Scientist: The target is a CENP-V/GFA domain-containing protein from Gammaproteobacteria: MKGHCLCGNVTIELEDINTFEACHCTMCRRWGSGPLMAIHSHSKPDIKGEESMTIYPSSAWAERAFCHKCGTNLYYHQLSSETYVLSLGLFQENPNLTFESQIFIDRKPDYYEFANDTVNLTQQQLFDKFAEKGIRPKD

The starting design is a 63-residue minibinder: GRNYSPEQLIEIIEILMKYMTEDDRQDFAHSQYFFIKAGPPTKKEFKRFLQDFIDRYLEAAAQ

Predicted complex (target, then binder):
Amino acid sequence: MKGHCLCGNVTIELEDINTFEACHCTMCRRWGSGPLMAIHSHSKPDIKGEESMTIYPSSAWAERAFCHKCGTNLYYHQLSSETYVLSLGLFQENPNLTFESQIFIDRKPDYYEFANDTVNLTQQQLFDKFAEKGIRPKD
Amino acid sequence: GRNYSPEQLIEIIEILMKYMTEDDRQDFAHSQYFFIKAGPPTKKEFKRFLQDFIDRYLEAAAQ
Repeated sequence: MKGHCLCGNVTIELEDINTFEACHCTMCRRWGSGPLMAIHSHSKPDIKGEESMTIYPSSAWAERAFCHKCGTNLYYHQLSSETYVLSLGLFQENPNLTFESQIFIDRKPDYYEFANDTVNLTQQQLFDKFAEKGIRPKD
Repeated sequence: GRNYSPEQLIEIIEILMKYMTEDDRQDFAHSQYFFIKAGPPTKKEFKRFLQDFIDRYLEAAAQ
């Protein structure tokens, strides 16, 4: 699947991903003036036009990228892994996208709701899933 | 430093979370969720992730 910023100077290509989620955390809502509609990639996507990008170190663990020509938000990158969380709106040519889940649902303001039937997870539930899975190593 | 087990590293993180800002707690929950969403990590990968998280937090807190 291929995507681009508003001005087209940054392009991003990756294998097709057919699910996305909404993140209602306070940082995501401040960044984009709404929940981050996010596609998750577990490897670095193929990015062209990196010279038009600005990287903002949004926390000790993560950075957020945007096109400095047009202001389009591109991705959240987790520094401890190859996990990239891409803005859904970059990719408008994949007809098979399914709205899978909403995370930080306990941080969602009351003034909007999605009509979709999704799996919704609170901050505590996200942490509980981490602790549960991280204790079971695989070979 | 000592060579901590993953369980000991989780205990350290739980203590540190008491001193985190709300934004930091959300970003941590965000980061760890994305880390495991790719599939179950190996013990080495999980330990490296936990140690890197602790190191980054303590480095930031020292500034």

What does the site look like?

Colleague: The binder's second helix lies across target strand residues, including E21, Y76 and I103, and reaches T26 and F104. Its first helix meets target F127, and its third meets target W61 and F130. These structures and all the binding outcomes are model predictions, so experiments might show something different.

Scientist: Each trial builds on the best design so far, the baseline. Binder Y33, in helix 2, hydrogen-bonds to target E21 and touches I103, L121 and L126. Does swapping in Y33W change the binder's hold?

Colleague: Not really; the predicted hold is similar, so the baseline stays. Tryptophan keeps that bond and those hydrophobic neighbors and reaches target K129, suggesting that either ring serves.

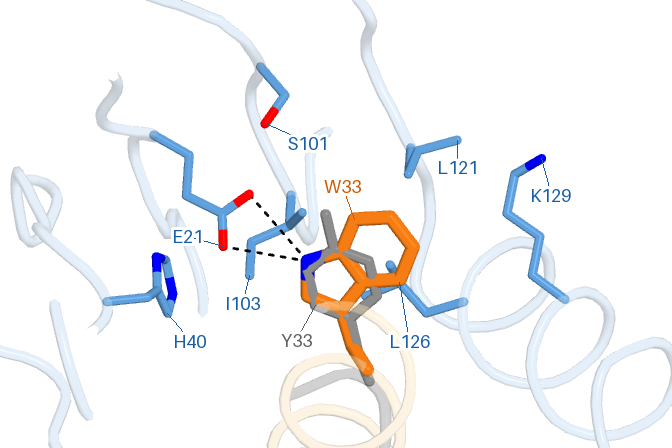
Y33W near target E21, I103 and L126, with the old side chain gray, the new one orange and target residues blue. In every panel, a dashed line is a polar contact in that particular model; the text counts only contacts that most of the models share.

Scientist: Binder F53, in helix 3, rests against target W61 and makes a backbone hydrogen bond with it. What does F53Q do to affinity?

Colleague: It raises predicted affinity and joins the baseline. Glutamine keeps both interactions and hydrogen-bonds to target S80, so a polar tip may suit this spot. Binder S31 also switches its side-chain bond from target Y76 to Q78.

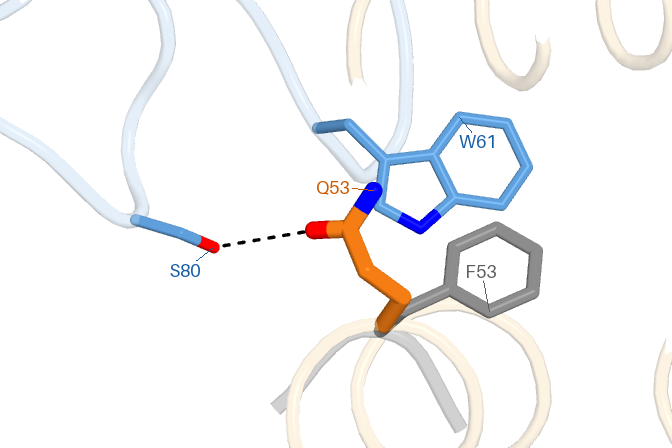
F53Q with target W61 and S80.

Scientist: Binder K43, in helix 3, only grazes target K138. Might K43Q bind more poorly?

Colleague: No; similar binding is expected, and lysine stays. Glutamine lies against target P137, apparently to little effect.

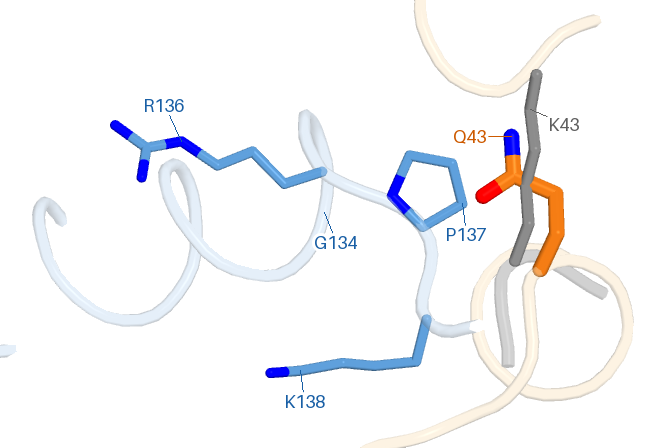
K43Q beside target P137 and K138.

Scientist: Binder F34, in helix 2, sits against target H40, Y76, T83 and V85. Does the binder hold on differently with F34L?

Colleague: Yes, it is predicted to hold on far better, making this the baseline. Leucine trades target H40 for Q78, while binder H30 gains a hydrogen bond to target Y76. A smaller, branched side chain probably fits these strands better than a flat ring.

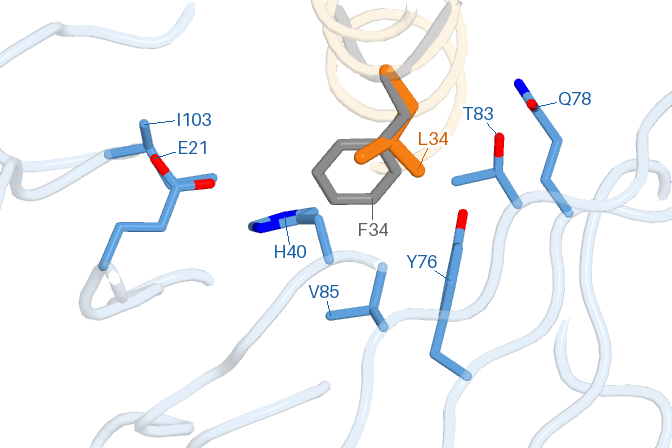
F34L among target H40, Y76, Q78, T83 and V85.

Scientist: The binder's A60, in helix 3, hardly reaches the target's own A60. How does A60S affect affinity?

Colleague: It leaves computed affinity about level, so alanine remains. Serine makes equally marginal contact.

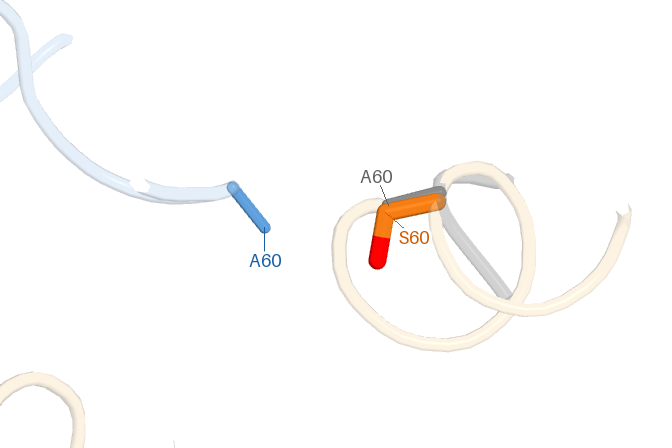
Binder A60S opposite target A60.

Scientist: Binder A29, in helix 2, touches target F104. Would you expect poorer binding from A29V?

Colleague: No; better binding is predicted, and the substitution is carried forward. Valine keeps target F104 and adds Q123, L126 and F127, probably filling a largely hydrophobic space that alanine leaves open.

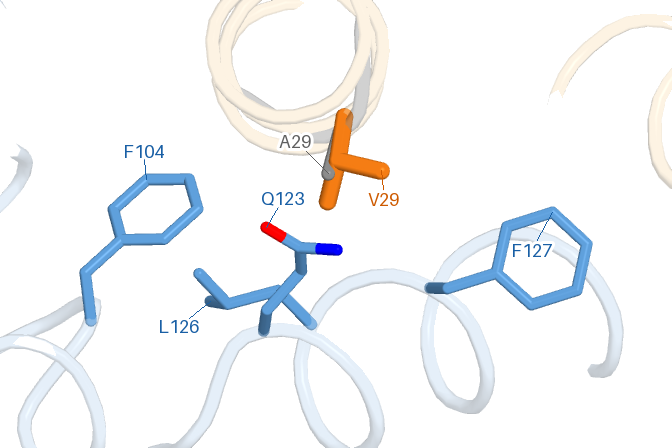
A29V with target F104, Q123, L126 and F127.

Scientist: Binder E22, in helix 2, forms a salt bridge with target R107. If we swap in E22D, does the hold change?

Colleague: Not appreciably in the predictions, so glutamate stays. The shorter aspartate makes the same bridge, suggesting some latitude in reach.

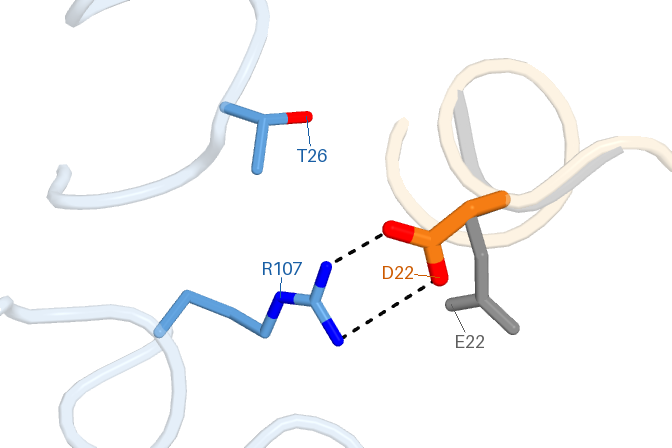
E22D near target T26 and R107.

Scientist: Binder Y33 now bonds to target E21 and lies against I103 and L126. What does Y33I do to affinity?

Colleague: It reduces predicted affinity, so tyrosine stays. Isoleucine retains only target L126, and binder H30 loses its bond to target Y76. The likely problem is a short side chain with no hydrogen-bond donor.

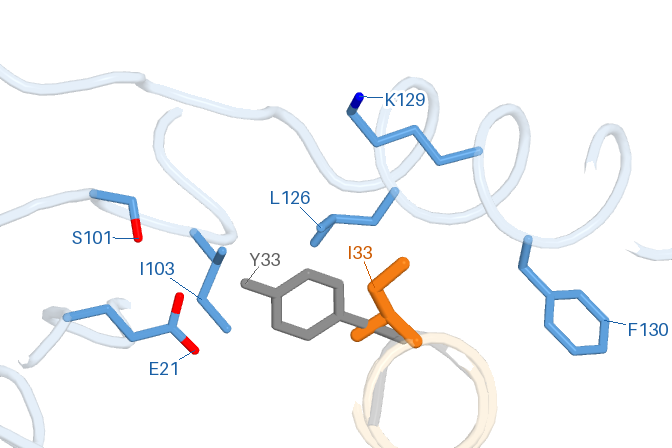
Y33I with target E21, I103 and L126.

Scientist: Binder Q32, in helix 2, lies against target F127 and F130. Might Q32M weaken binding?

Colleague: No; modelled binding is similar, and the baseline stands. Methionine meets the same rings, and its greater hydrophobicity seems to add little.

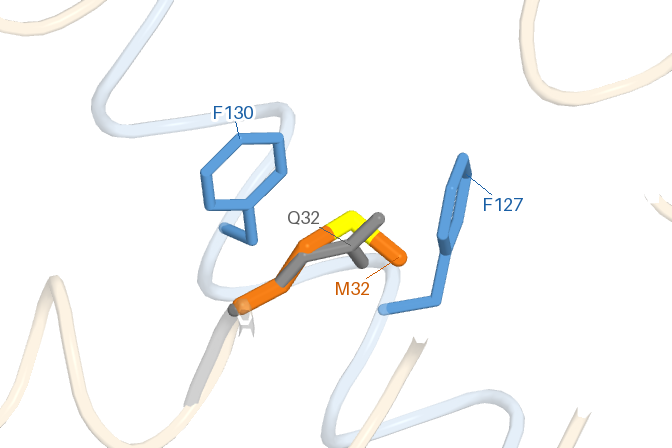
Q32M beside target F127 and F130.

Scientist: Binder I10, in helix 1, contacts target A131 and I135. Does the I10Y variant hold on any differently?

Colleague: Yes, its predicted hold is weaker, so isoleucine remains. Tyrosine keeps those neighbors and adds target F127 and R136, so the contacts don't explain the loss.

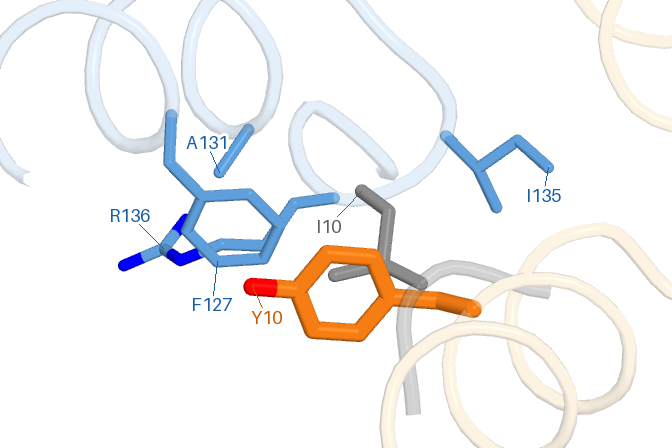
I10Y among target F127, A131, I135 and R136.

Scientist: Binder H30, in helix 2, hydrogen-bonds to target Y76 and rests against it and F104. What happens to affinity with H30N?

Colleague: Predicted affinity hardly moves, and histidine stays. Asparagine gives up the packing against target Y76 but preserves the bond and the F104 contact, which may be enough.

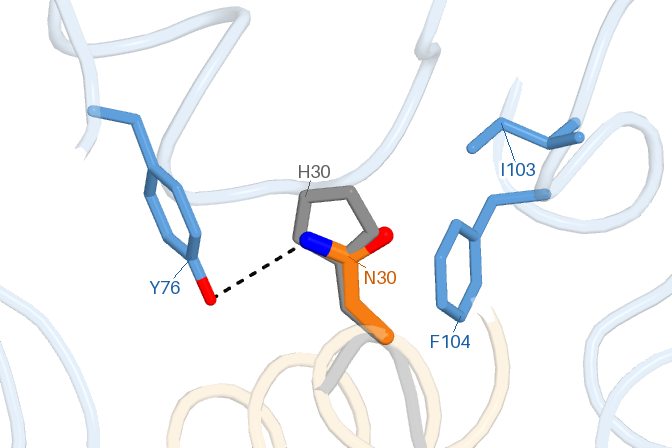
H30N with target Y76, I103 and F104.

Scientist: Binder A38, in helix 2, touches target H42. Should we expect A38L to bind less well?

Colleague: No; comparable binding is expected, so alanine is retained. Leucine still meets only target H42, its extra bulk finding no new partner.

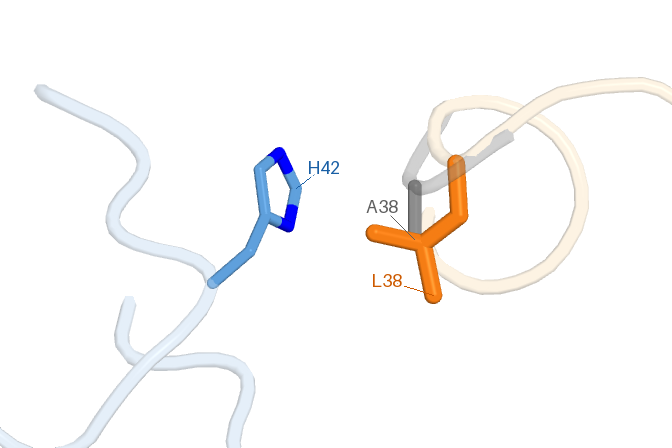
A38L beside target H42.

Scientist: Return to binder Y33, with its bond to target E21 and its contacts with I103 and L126. Does Y33V alter the hold?

Colleague: Yes, the modelled hold loosens, and the baseline keeps tyrosine. Like isoleucine, valine touches only target L126, and the bond from binder H30 to target Y76 disappears. Since tryptophan is tolerated, this position seems to need a large ring bearing a donor.

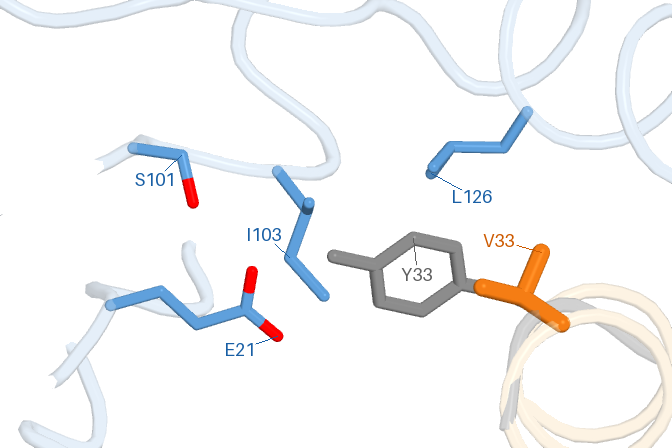
Y33V near target E21, I103 and L126.

Scientist: Binder R56, in helix 3, lies along target A60 and W61. What does R56M do to affinity?

Colleague: It leaves predicted affinity much the same, so arginine stays. Methionine contacts target W61 and L79, suggesting that a long neutral chain can stand in for the charged one.

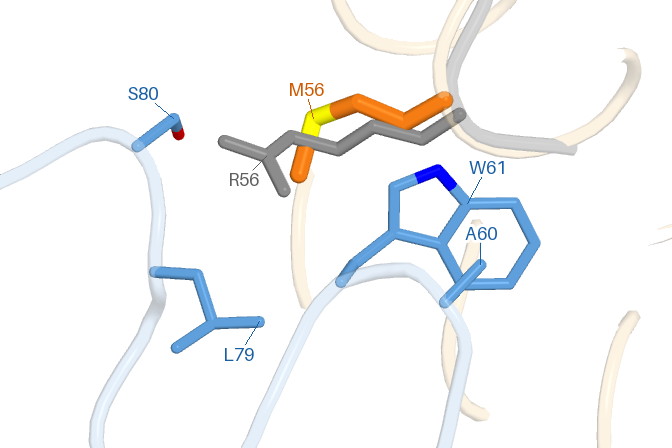
R56M with target A60, W61 and L79.

Scientist: Binder Q26, in helix 2, hydrogen-bonds to the backbone and side chain of target T26 and touches C25, F104 and R107. Might Q26R bind more poorly?

Colleague: Yes, far poorer binding is expected, and glutamine stays. Arginine keeps the bond to target T26's side chain but loses the backbone one, and binder D23 loses its own bond to that threonine. The substitution also puts positive charge near target R107, so repulsion probably compounds the lost bonds.

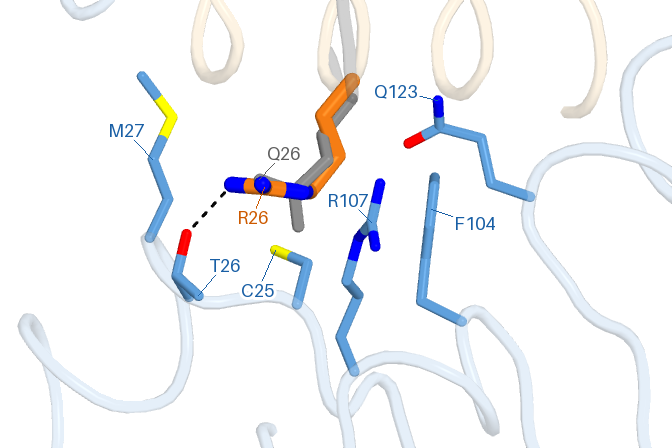
Q26R among target C25, T26, F104 and R107.

Scientist: Binder L34 nestles against target Y76, Q78, T83 and V85. If we swap in L34Y, is the hold any different?

Colleague: Yes, it is predicted to weaken, so leucine remains. Like phenylalanine, tyrosine touches target H40 instead of Q78, and binder H30 lacks its bond to target Y76. That supports the idea that an aromatic ring fits awkwardly here.

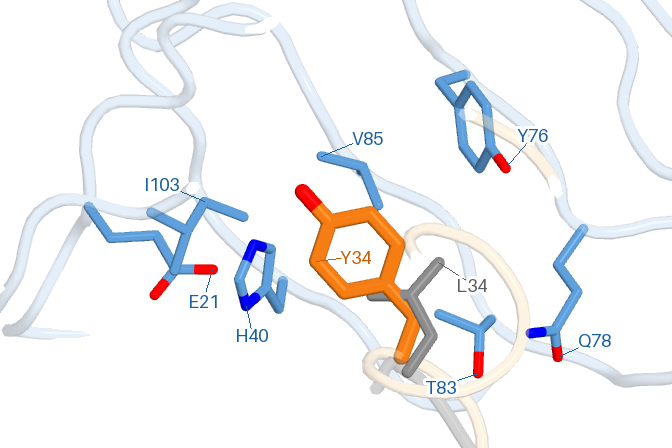
L34Y with target H40, Y76, Q78, T83 and V85.

Scientist: Take binder R56 again, against target A60 and W61. How does R56E affect affinity?

Colleague: It lowers computed affinity and is set aside. Glutamate only brushes those residues. Given that methionine is tolerated, the likelier cause is lost packing or the new negative charge, rather than removal of the positive one.

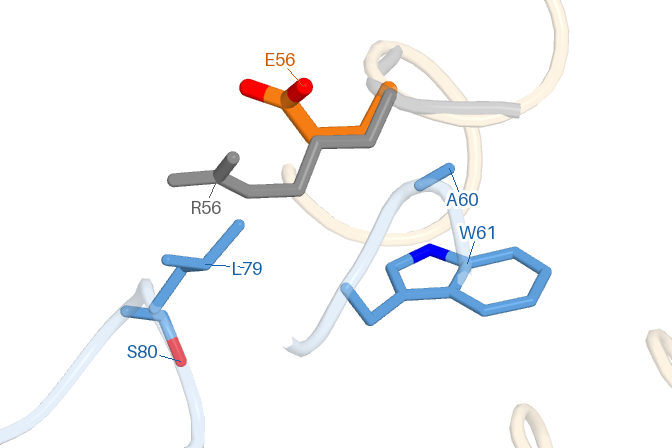
R56E near target A60, W61 and L79.

Scientist: Binder I13, in helix 1, rests on target F127. Would I13S be expected to bind more weakly?

Colleague: No; it is predicted to bind better and becomes the baseline. Serine scarcely reaches target F127, so its own contacts don't explain the gain. Elsewhere, binder P6, I36 and P41 pick up target G134, K129 and K133, respectively. Perhaps the smaller residue lets the binder settle differently against that helical stretch.

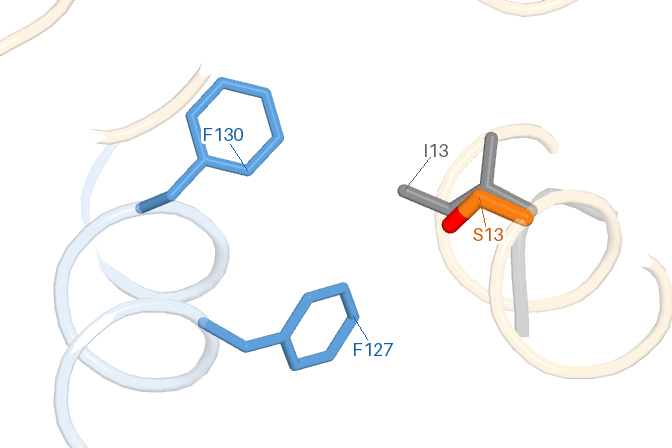
I13S beside target F127 and F130.

Scientist: Binder F28, in helix 2, contacts target W61. Does F28M change how the binder holds on?

Colleague: Not really; the predicted hold is as before, and phenylalanine stays. Methionine also meets target W61, which appears to accept either hydrophobic partner.

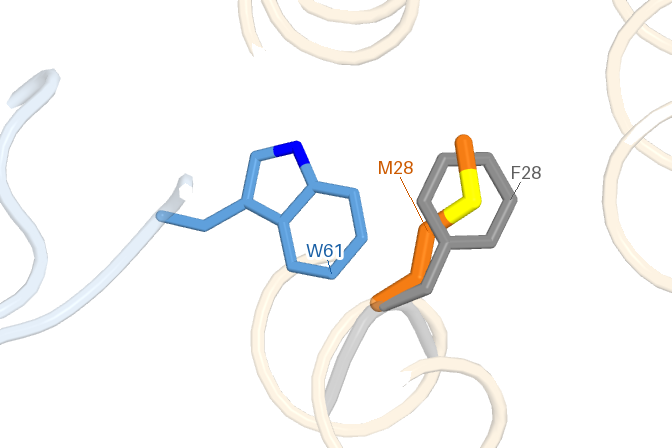
F28M with target W61.

Scientist: Which design ranks best overall?

Colleague: The one carrying I13S, A29V, F34L and F53Q, which is predicted to bind far better than the start, with a confidently modelled interface: GRNYSPEQLIEISEILMKYMTEDDRQDFVHSQYLFIKAGPPTKKEFKRFLQDQIDRYLEAAAQ

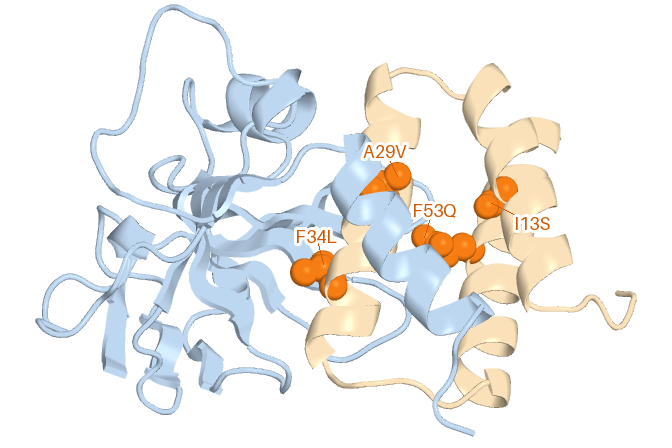
The whole final complex, with the target pale blue, the binder pale orange and the side chains that differ from the start as orange spheres.

Scientist: So what does this target want from a binder?

Colleague: The predictions favor an interface carried by helix 2, with side chains sized to each spot. They prefer valine to alanine at binder position 29, against target F104, L126 and F127, and leucine to an aromatic ring at 34, against target Y76 and V85. At binder 33 they favor a large ring that can donate a hydrogen bond to target E21, and at 26 a glutamine that bonds to target T26.

On the flanking helices, they favor glutamine at binder 53 and arginine or methionine at 56, both against target W61, along with a small serine at 13. They argue against arginine at binder 26, close to target R107, and against short branched residues at 33, glutamate at 56 and tyrosine at 10, even though that tyrosine touches more of the target.